Client: The target is an ester cyclase from Hyphomicrobiales, possibly just one domain of it: MSPTEVRDFAQRLMREVWEPYDHTALARFYHPDMIGHHRAQTLTLDDVRSRLQWDVQNFGASSYDIRDIVADEDKFAIRFIFSCSLLKAGTAFRTEVTYFYHLRDGRISAFWLLSDTDFDYRQHPE

The starting nanobody, numbered sequentially like the target, is: EVQLVESGGGVVQPGGSLRLSCVASRILIKKLVIAWYRQTPGNQRDWLATINTYGGTRYADSVKGRFTVSRDNAKNTVYLQMNSLRPEDTALYYCRDMIKTYWGQGTLVTVSS

Where does it sit?

Consultant: In the model, it meets a partly acidic stretch of the target from E19 to T24, another from V56 to S62, and L87 in a loop. All structures and effects here are predictions, plausible but unverified by measurement.

Client: In the binder's CDR2, Y54 packs on target L87 and G56 grazes target G60. If I introduce Y54→N and G56→L, does binding go down?

Consultant: No, it is predicted to go up, making this the current lead. L56 packs on target G60 and L87, while N54 grazes target Q57. Leucine plausibly takes over the tyrosine's hydrophobic role, though neither substitution is isolated.

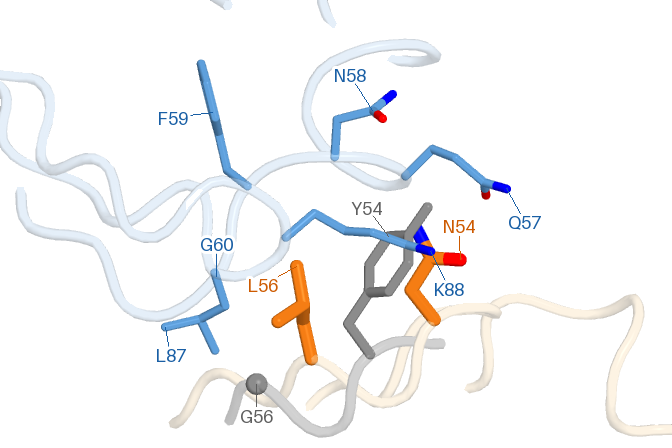
Y54→N and G56→L near target Q57, G60 and L87, with old side chains gray, new ones orange and target residues blue. In every panel, a dashed line is a polar contact in that particular model; some don't hold up in repeat predictions, and the text doesn't count them.

Client: V33 in CDR1 brushes target V56 and Q57, and I99 in CDR3 has a backbone hydrogen bond to target H23. Would V33→N with I99→L be a gain or a loss?

Consultant: A large predicted loss. N33 packs on target V56, perhaps a poor partner for a polar amide, and L99 loses the hydrogen bond.

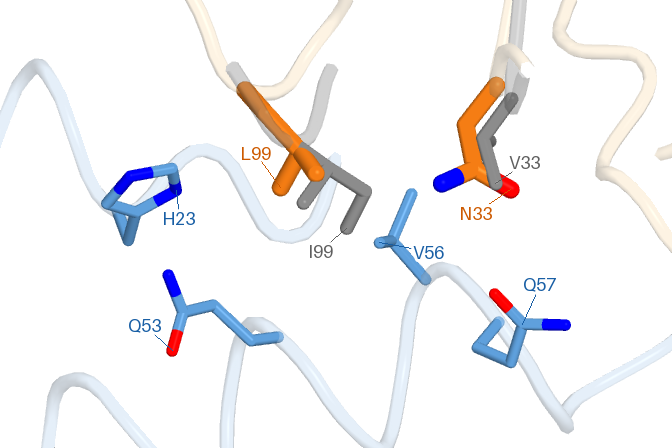
V33→N and I99→L beside target H23, Q53, V56 and Q57.

Client: R96 in CDR3 forms a salt bridge with target D22 and a hydrogen bond with T24. What is the net effect of R96→N, again with I99→L?

Consultant: A heavy net loss in predicted binding, with no reliable pose. Short, neutral asparagine cannot make the salt bridge, though I99→L may contribute.

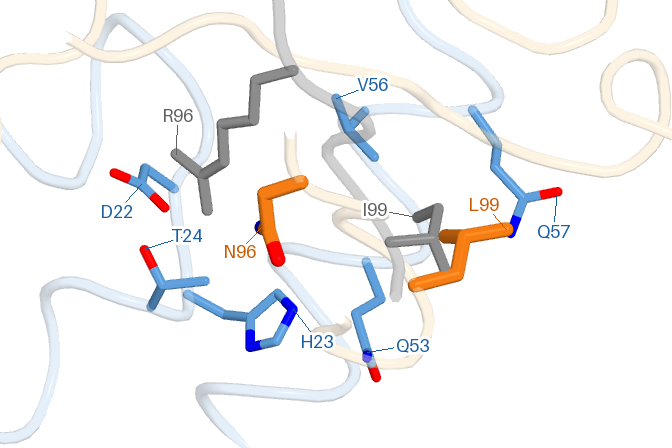
R96→N and I99→L near target D22, H23 and T24.

Client: In CDR2, L56 rests on target G60 and L87, while R58 hydrogen-bonds to target P20's backbone and packs on Y21 and G60. What's the outcome of L56→F with R58→A?

Consultant: A sharp predicted reduction. F56 spreads over target F59, G60 and S85 through L87, but A58 only skims S62. The added packing apparently cannot replace arginine's reach and hydrogen bonding.

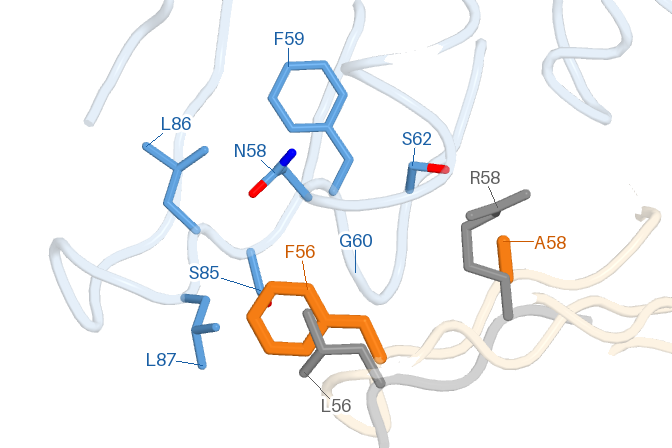
L56→F and R58→A by target F59, G60, S62 and L87.

Client: N52 in CDR2 packs on target Q57 and hydrogen-bonds to its backbone. Could N52→R, with R58→Y at the contact with target P20 and Y21, weaken the interaction?

Consultant: Yes, the model expects severe weakening and cannot place the binder confidently. Both substitutions may disrupt closely fitted backbone hydrogen bonds.

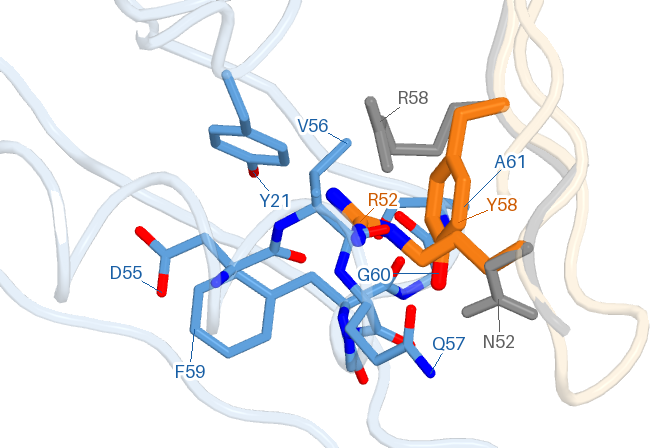
N52→R and R58→Y, overlaid on the earlier pose near target Y21, Q57 and G60.

Client: N54 grazes target Q57, and T101 in CDR3 packs on target T24. Would N54→D with T101→R be a step backward?

Consultant: Yes, predicted binding worsens. D54 lightly touches target Q57 and K88, and R101 still packs on T24. Neither charge gains a salt bridge, but the contacts leave the decline unexplained.

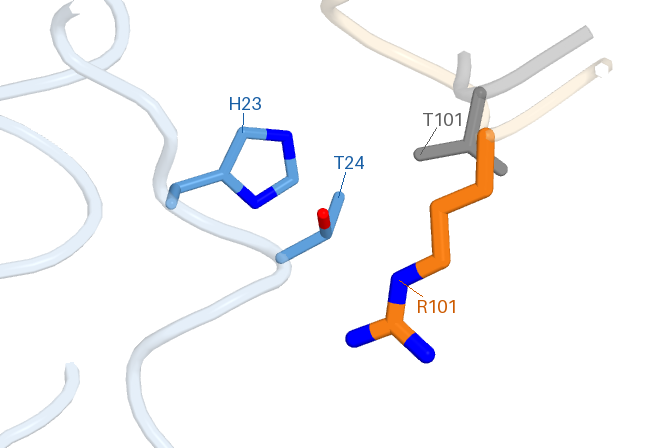
T101→R beside target H23 and T24.

Client: So if I introduce V33→I, where valine brushes target V56 and Q57, and T101→G, where threonine rests on target T24, does binding go down?

Consultant: No, the prediction improves, and this becomes the current lead. I33 packs on both target residues, while G101 hardly touches T24. Isoleucine's extra carbon may fill a gap, although the glycine could also help.

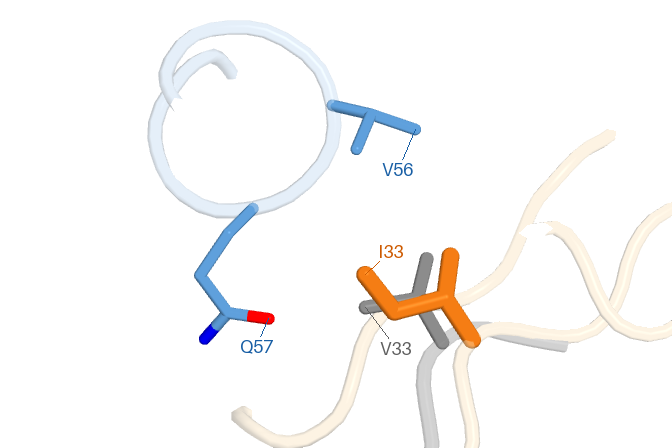
V33→I against target V56 and Q57.

Client: R96 holds target D22 and T24, and M98 in CDR3 packs on target P20 and D22. Is R96→K with M98→Y a gain or a loss?

Consultant: Neither, by prediction, so the current lead stays. K96 keeps the salt bridge and hydrogen bond but lies near target R28, a like charge. Y98 adds packing on target V56 and a backbone hydrogen bond to H23, while binder R58 and I99 lose their bonds to target P20 and H23. These changes may cancel.

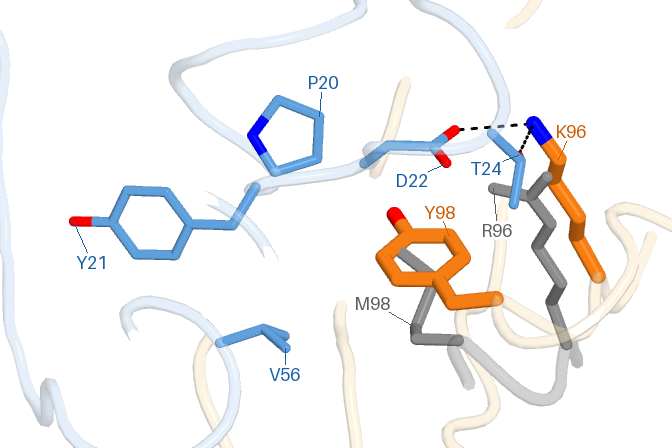
R96→K and M98→Y near target P20, D22, T24 and V56.

Client: L56 covers target G60 and L87, and R58 now bonds to the backbone of target E19 and P20. What is the net effect of L56→Y with R58→K?

Consultant: A large computed loss. Y56 keeps leucine's partners, and K58 keeps target E19 and Y21 but loses P20 and G60. Charge alone may be insufficient without arginine's broad, hydrogen-bonding guanidinium group.

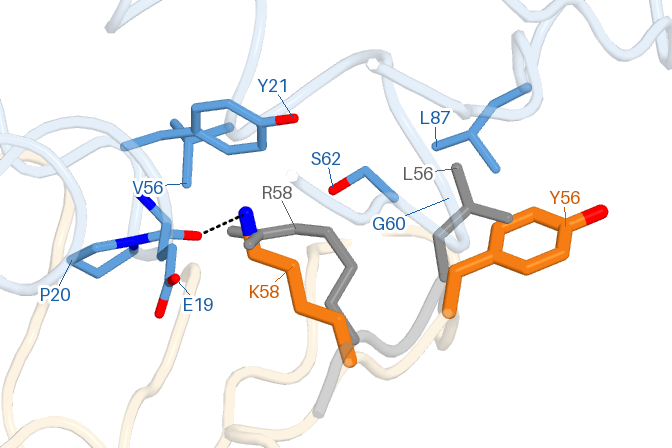
L56→Y and R58→K among target E19, P20, Y21, G60 and L87.

Client: I33 packs on target V56 and Q57, and R58 grips the E19–P20 backbone. What's the outcome of I33→T with R58→F?

Consultant: A steep predicted reduction, with no dependable pose. Threonine offers less hydrophobic surface and phenylalanine's ring donates no hydrogen bonds, so either could be responsible.

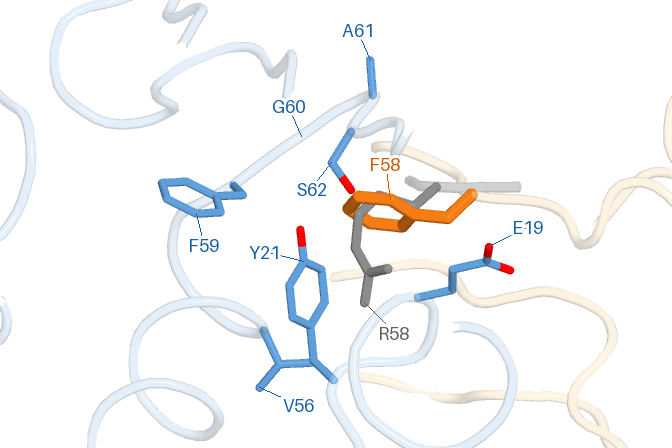
R58→F near target E19, Y21, G60 and S62.

Client: N52 bonds to target Q57's backbone, and G101 skims target T24. Could N52→T with G101→I weaken the interaction?

Consultant: Yes, greatly, in the model. T52 packs on target L87 instead, and I101 on H23 and T24. Binder T53 loses its hydrogen bond to target Q57, and R58 trades the E19–P20 backbone for that of F59, suggesting an unfavorable shift of CDR2.

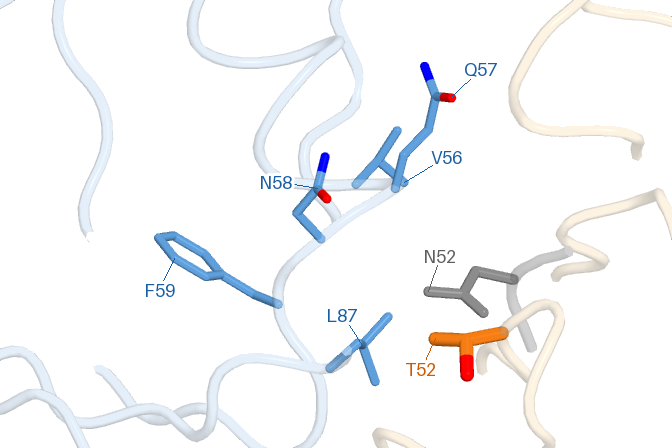
N52→T near target Q57, F59 and L87.

Client: R96 pairs with target D22, and both it and G101 touch target T24. Would R96→T with G101→Q be a step backward?

Consultant: Yes, predicted binding falls badly, leaving the pose uncertain. Losing the positive charge opposite target D22 is the likeliest cause.

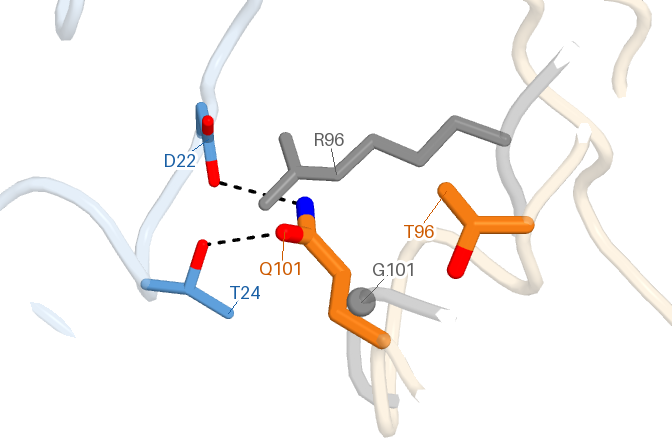
R96→T and G101→Q by target D22 and T24.

Client: T53 in CDR2 hydrogen-bonds to target Q57. If I introduce T53→S, plus R96→E at the salt bridge with target D22, does binding go down?

Consultant: Yes, it is expected to drop sharply, and no trustworthy pose emerges. Serine keeps a hydroxyl, whereas glutamate would probably repel target D22.

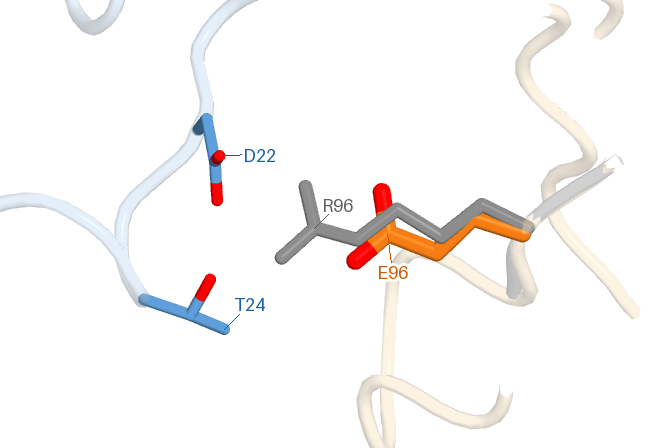
R96→E, overlaid on the earlier pose beside target D22 and T24.

Client: L56 rests on target G60 and L87, R58 bonds to E19 and P20, and K100 in CDR3 grazes T24. Are L56→H, R58→Y and K100→H together a gain or a loss?

Consultant: A major predicted loss, without a credible pose. Tyrosine probably cannot reproduce arginine's backbone bonds, but the histidines may share the blame.

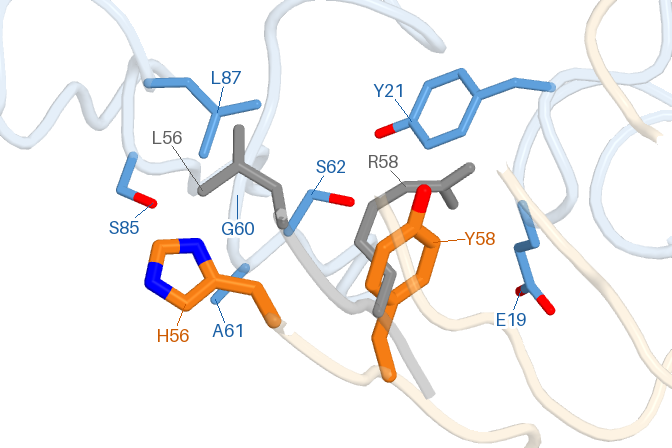
L56→H and R58→Y near target E19, Y21, G60 and L87.

Client: I33 and N52 both pack on target Q57, and I99 bonds to target H23. What is the net effect of I33→Y, N52→K and I99→L?

Consultant: A large net loss is predicted, and the placement is unreliable. Larger side chains may crowd target V56 and Q57, and I99→L has accompanied losses before.

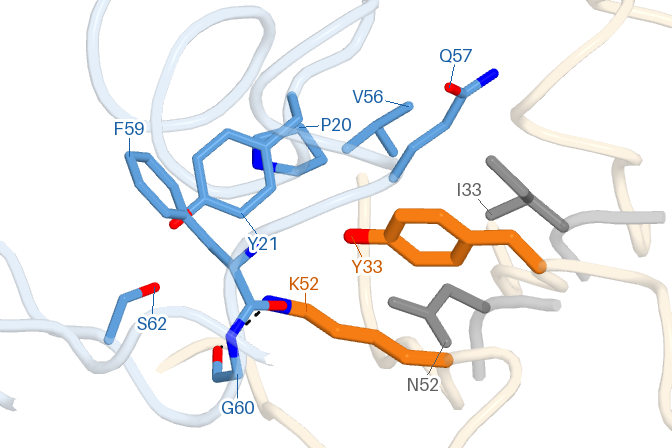
I33→Y and N52→K around target V56, Q57 and F59.

Client: N52 meets target Q57, L56 meets L87, and R58 meets E19 through Y21. What's the outcome of N52→L, L56→E and R58→Q?

Consultant: A severe computed reduction, with no settled pose. Removing an amide, putting charge against a hydrophobic partner and shortening the arginine could each hurt.

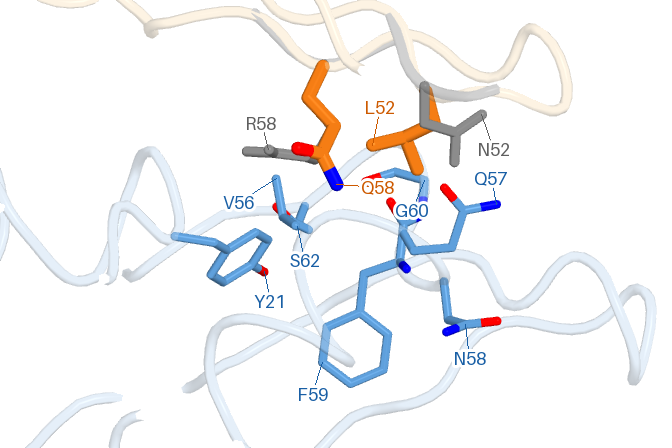
N52→L and R58→Q, overlaid on the earlier pose near target Y21, Q57 and G60.

Client: Could L56→R, at the contact with target G60 and L87, and R58→S, at the contact with E19 and P20, weaken the interaction?

Consultant: Yes, it likely weakens greatly, and the model finds no convincing pose. An arginine two positions away apparently cannot do the same job.

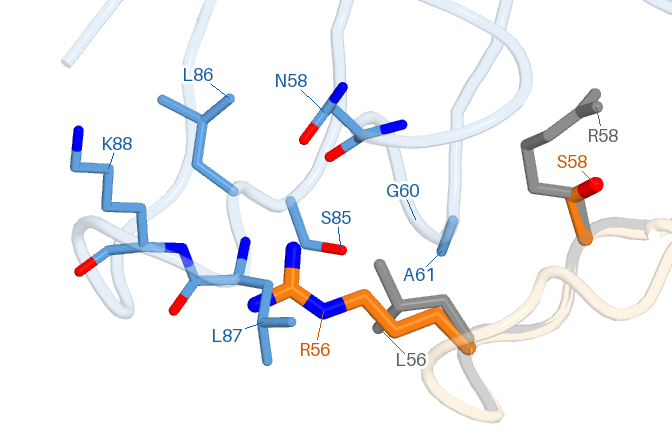
L56→R and R58→S, overlaid on the earlier pose near target G60, A61 and L87.

Client: With the same target contacts at stake, would L56→F and R58→E be a step backward?

Consultant: Yes, predicted binding is far worse, and the pose is unresolved. Glutamate cannot donate hydrogen bonds to backbone carbonyls and may be repelled by target E19.

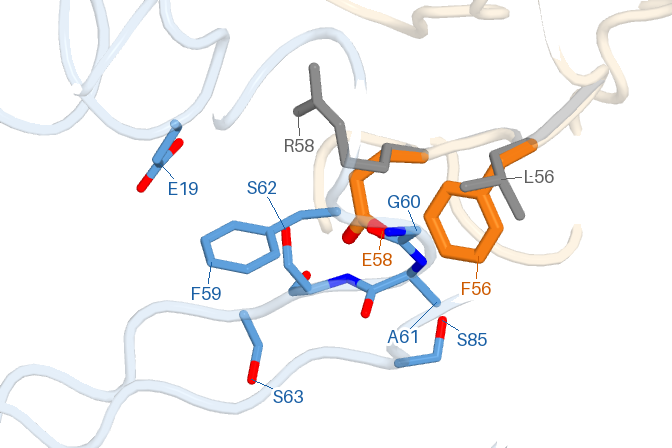
L56→F and R58→E near target E19, F59, G60 and S62.

Client: T53 bonds to target Q57, T57 in CDR2 brushes target G60 and A61, and R96 holds D22 and T24. If I introduce T53→S, T57→I and R96→K, does binding go down?

Consultant: No, it is predicted to rise, so all three carry forward. S53 and K96 preserve those bonds, and I57 makes no lasting target contact. Binder N52 and N54 gain hydrogen bonds to the backbone of target V56 and Q57, respectively, and M98 gains a backbone bond to target H23. The loops may settle better, but no single substitution can be credited.

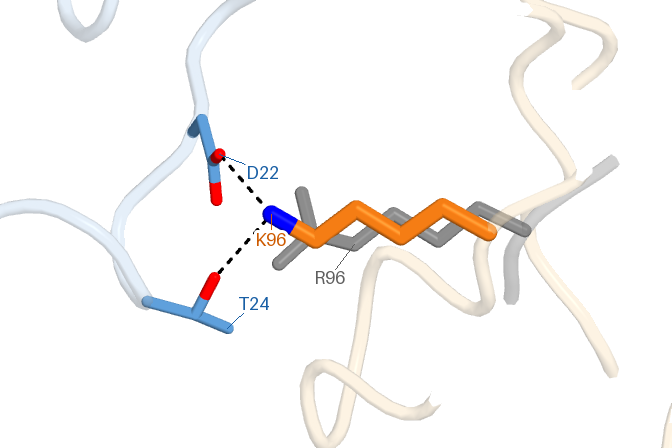
R96→K beside target D22 and T24.

Client: Which design comes out best overall?

Consultant: That one, with V33→I, T53→S, Y54→N, G56→L, T57→I, R96→K and T101→G. It has a confidently modelled interface and is predicted to bind far better than the start: EVQLVESGGGVVQPGGSLRLSCVASRILIKKLIIAWYRQTPGNQRDWLATINSNGLIRYADSVKGRFTVSRDNAKNTVYLQMNSLRPEDTALYYCKDMIKGYWGQGTLVTVSS

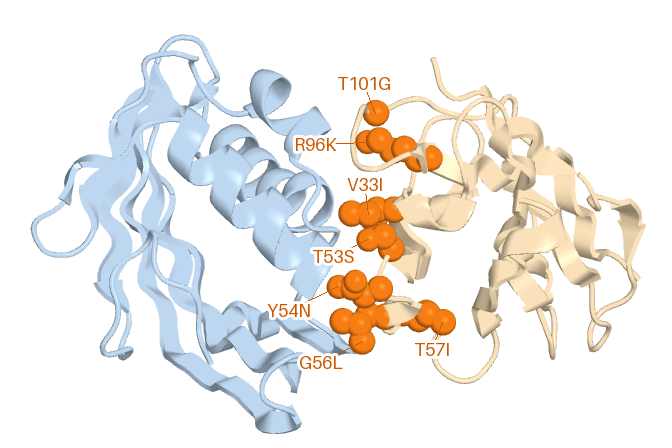
The final complex, with the target pale blue, the binder pale orange and side chains that differ from the start as orange spheres.

Client: What does this target want from a binder?

Consultant: The predictions favor arginine at binder position 58, reaching target E19's backbone and packing on Y21, and lysine or arginine at 96, pairing with target D22 and T24. They favor compact polar residues around target Q57: asparagine at 52 and 54, and serine or threonine at 53. Hydrophobic packing comes from binder I33 on target V56 and Q57, L56 on L87, and framework W47 and M98 on P20, while binder I99 bonds to target H23 through the backbone.

They argue against replacing binder R58 or N52, removing the positive charge at 96, or putting leucine at 99. Those changes always came with others, so the blame is inferred. Position 56 lost its leucine only when R58 changed too, so its tolerance remains open.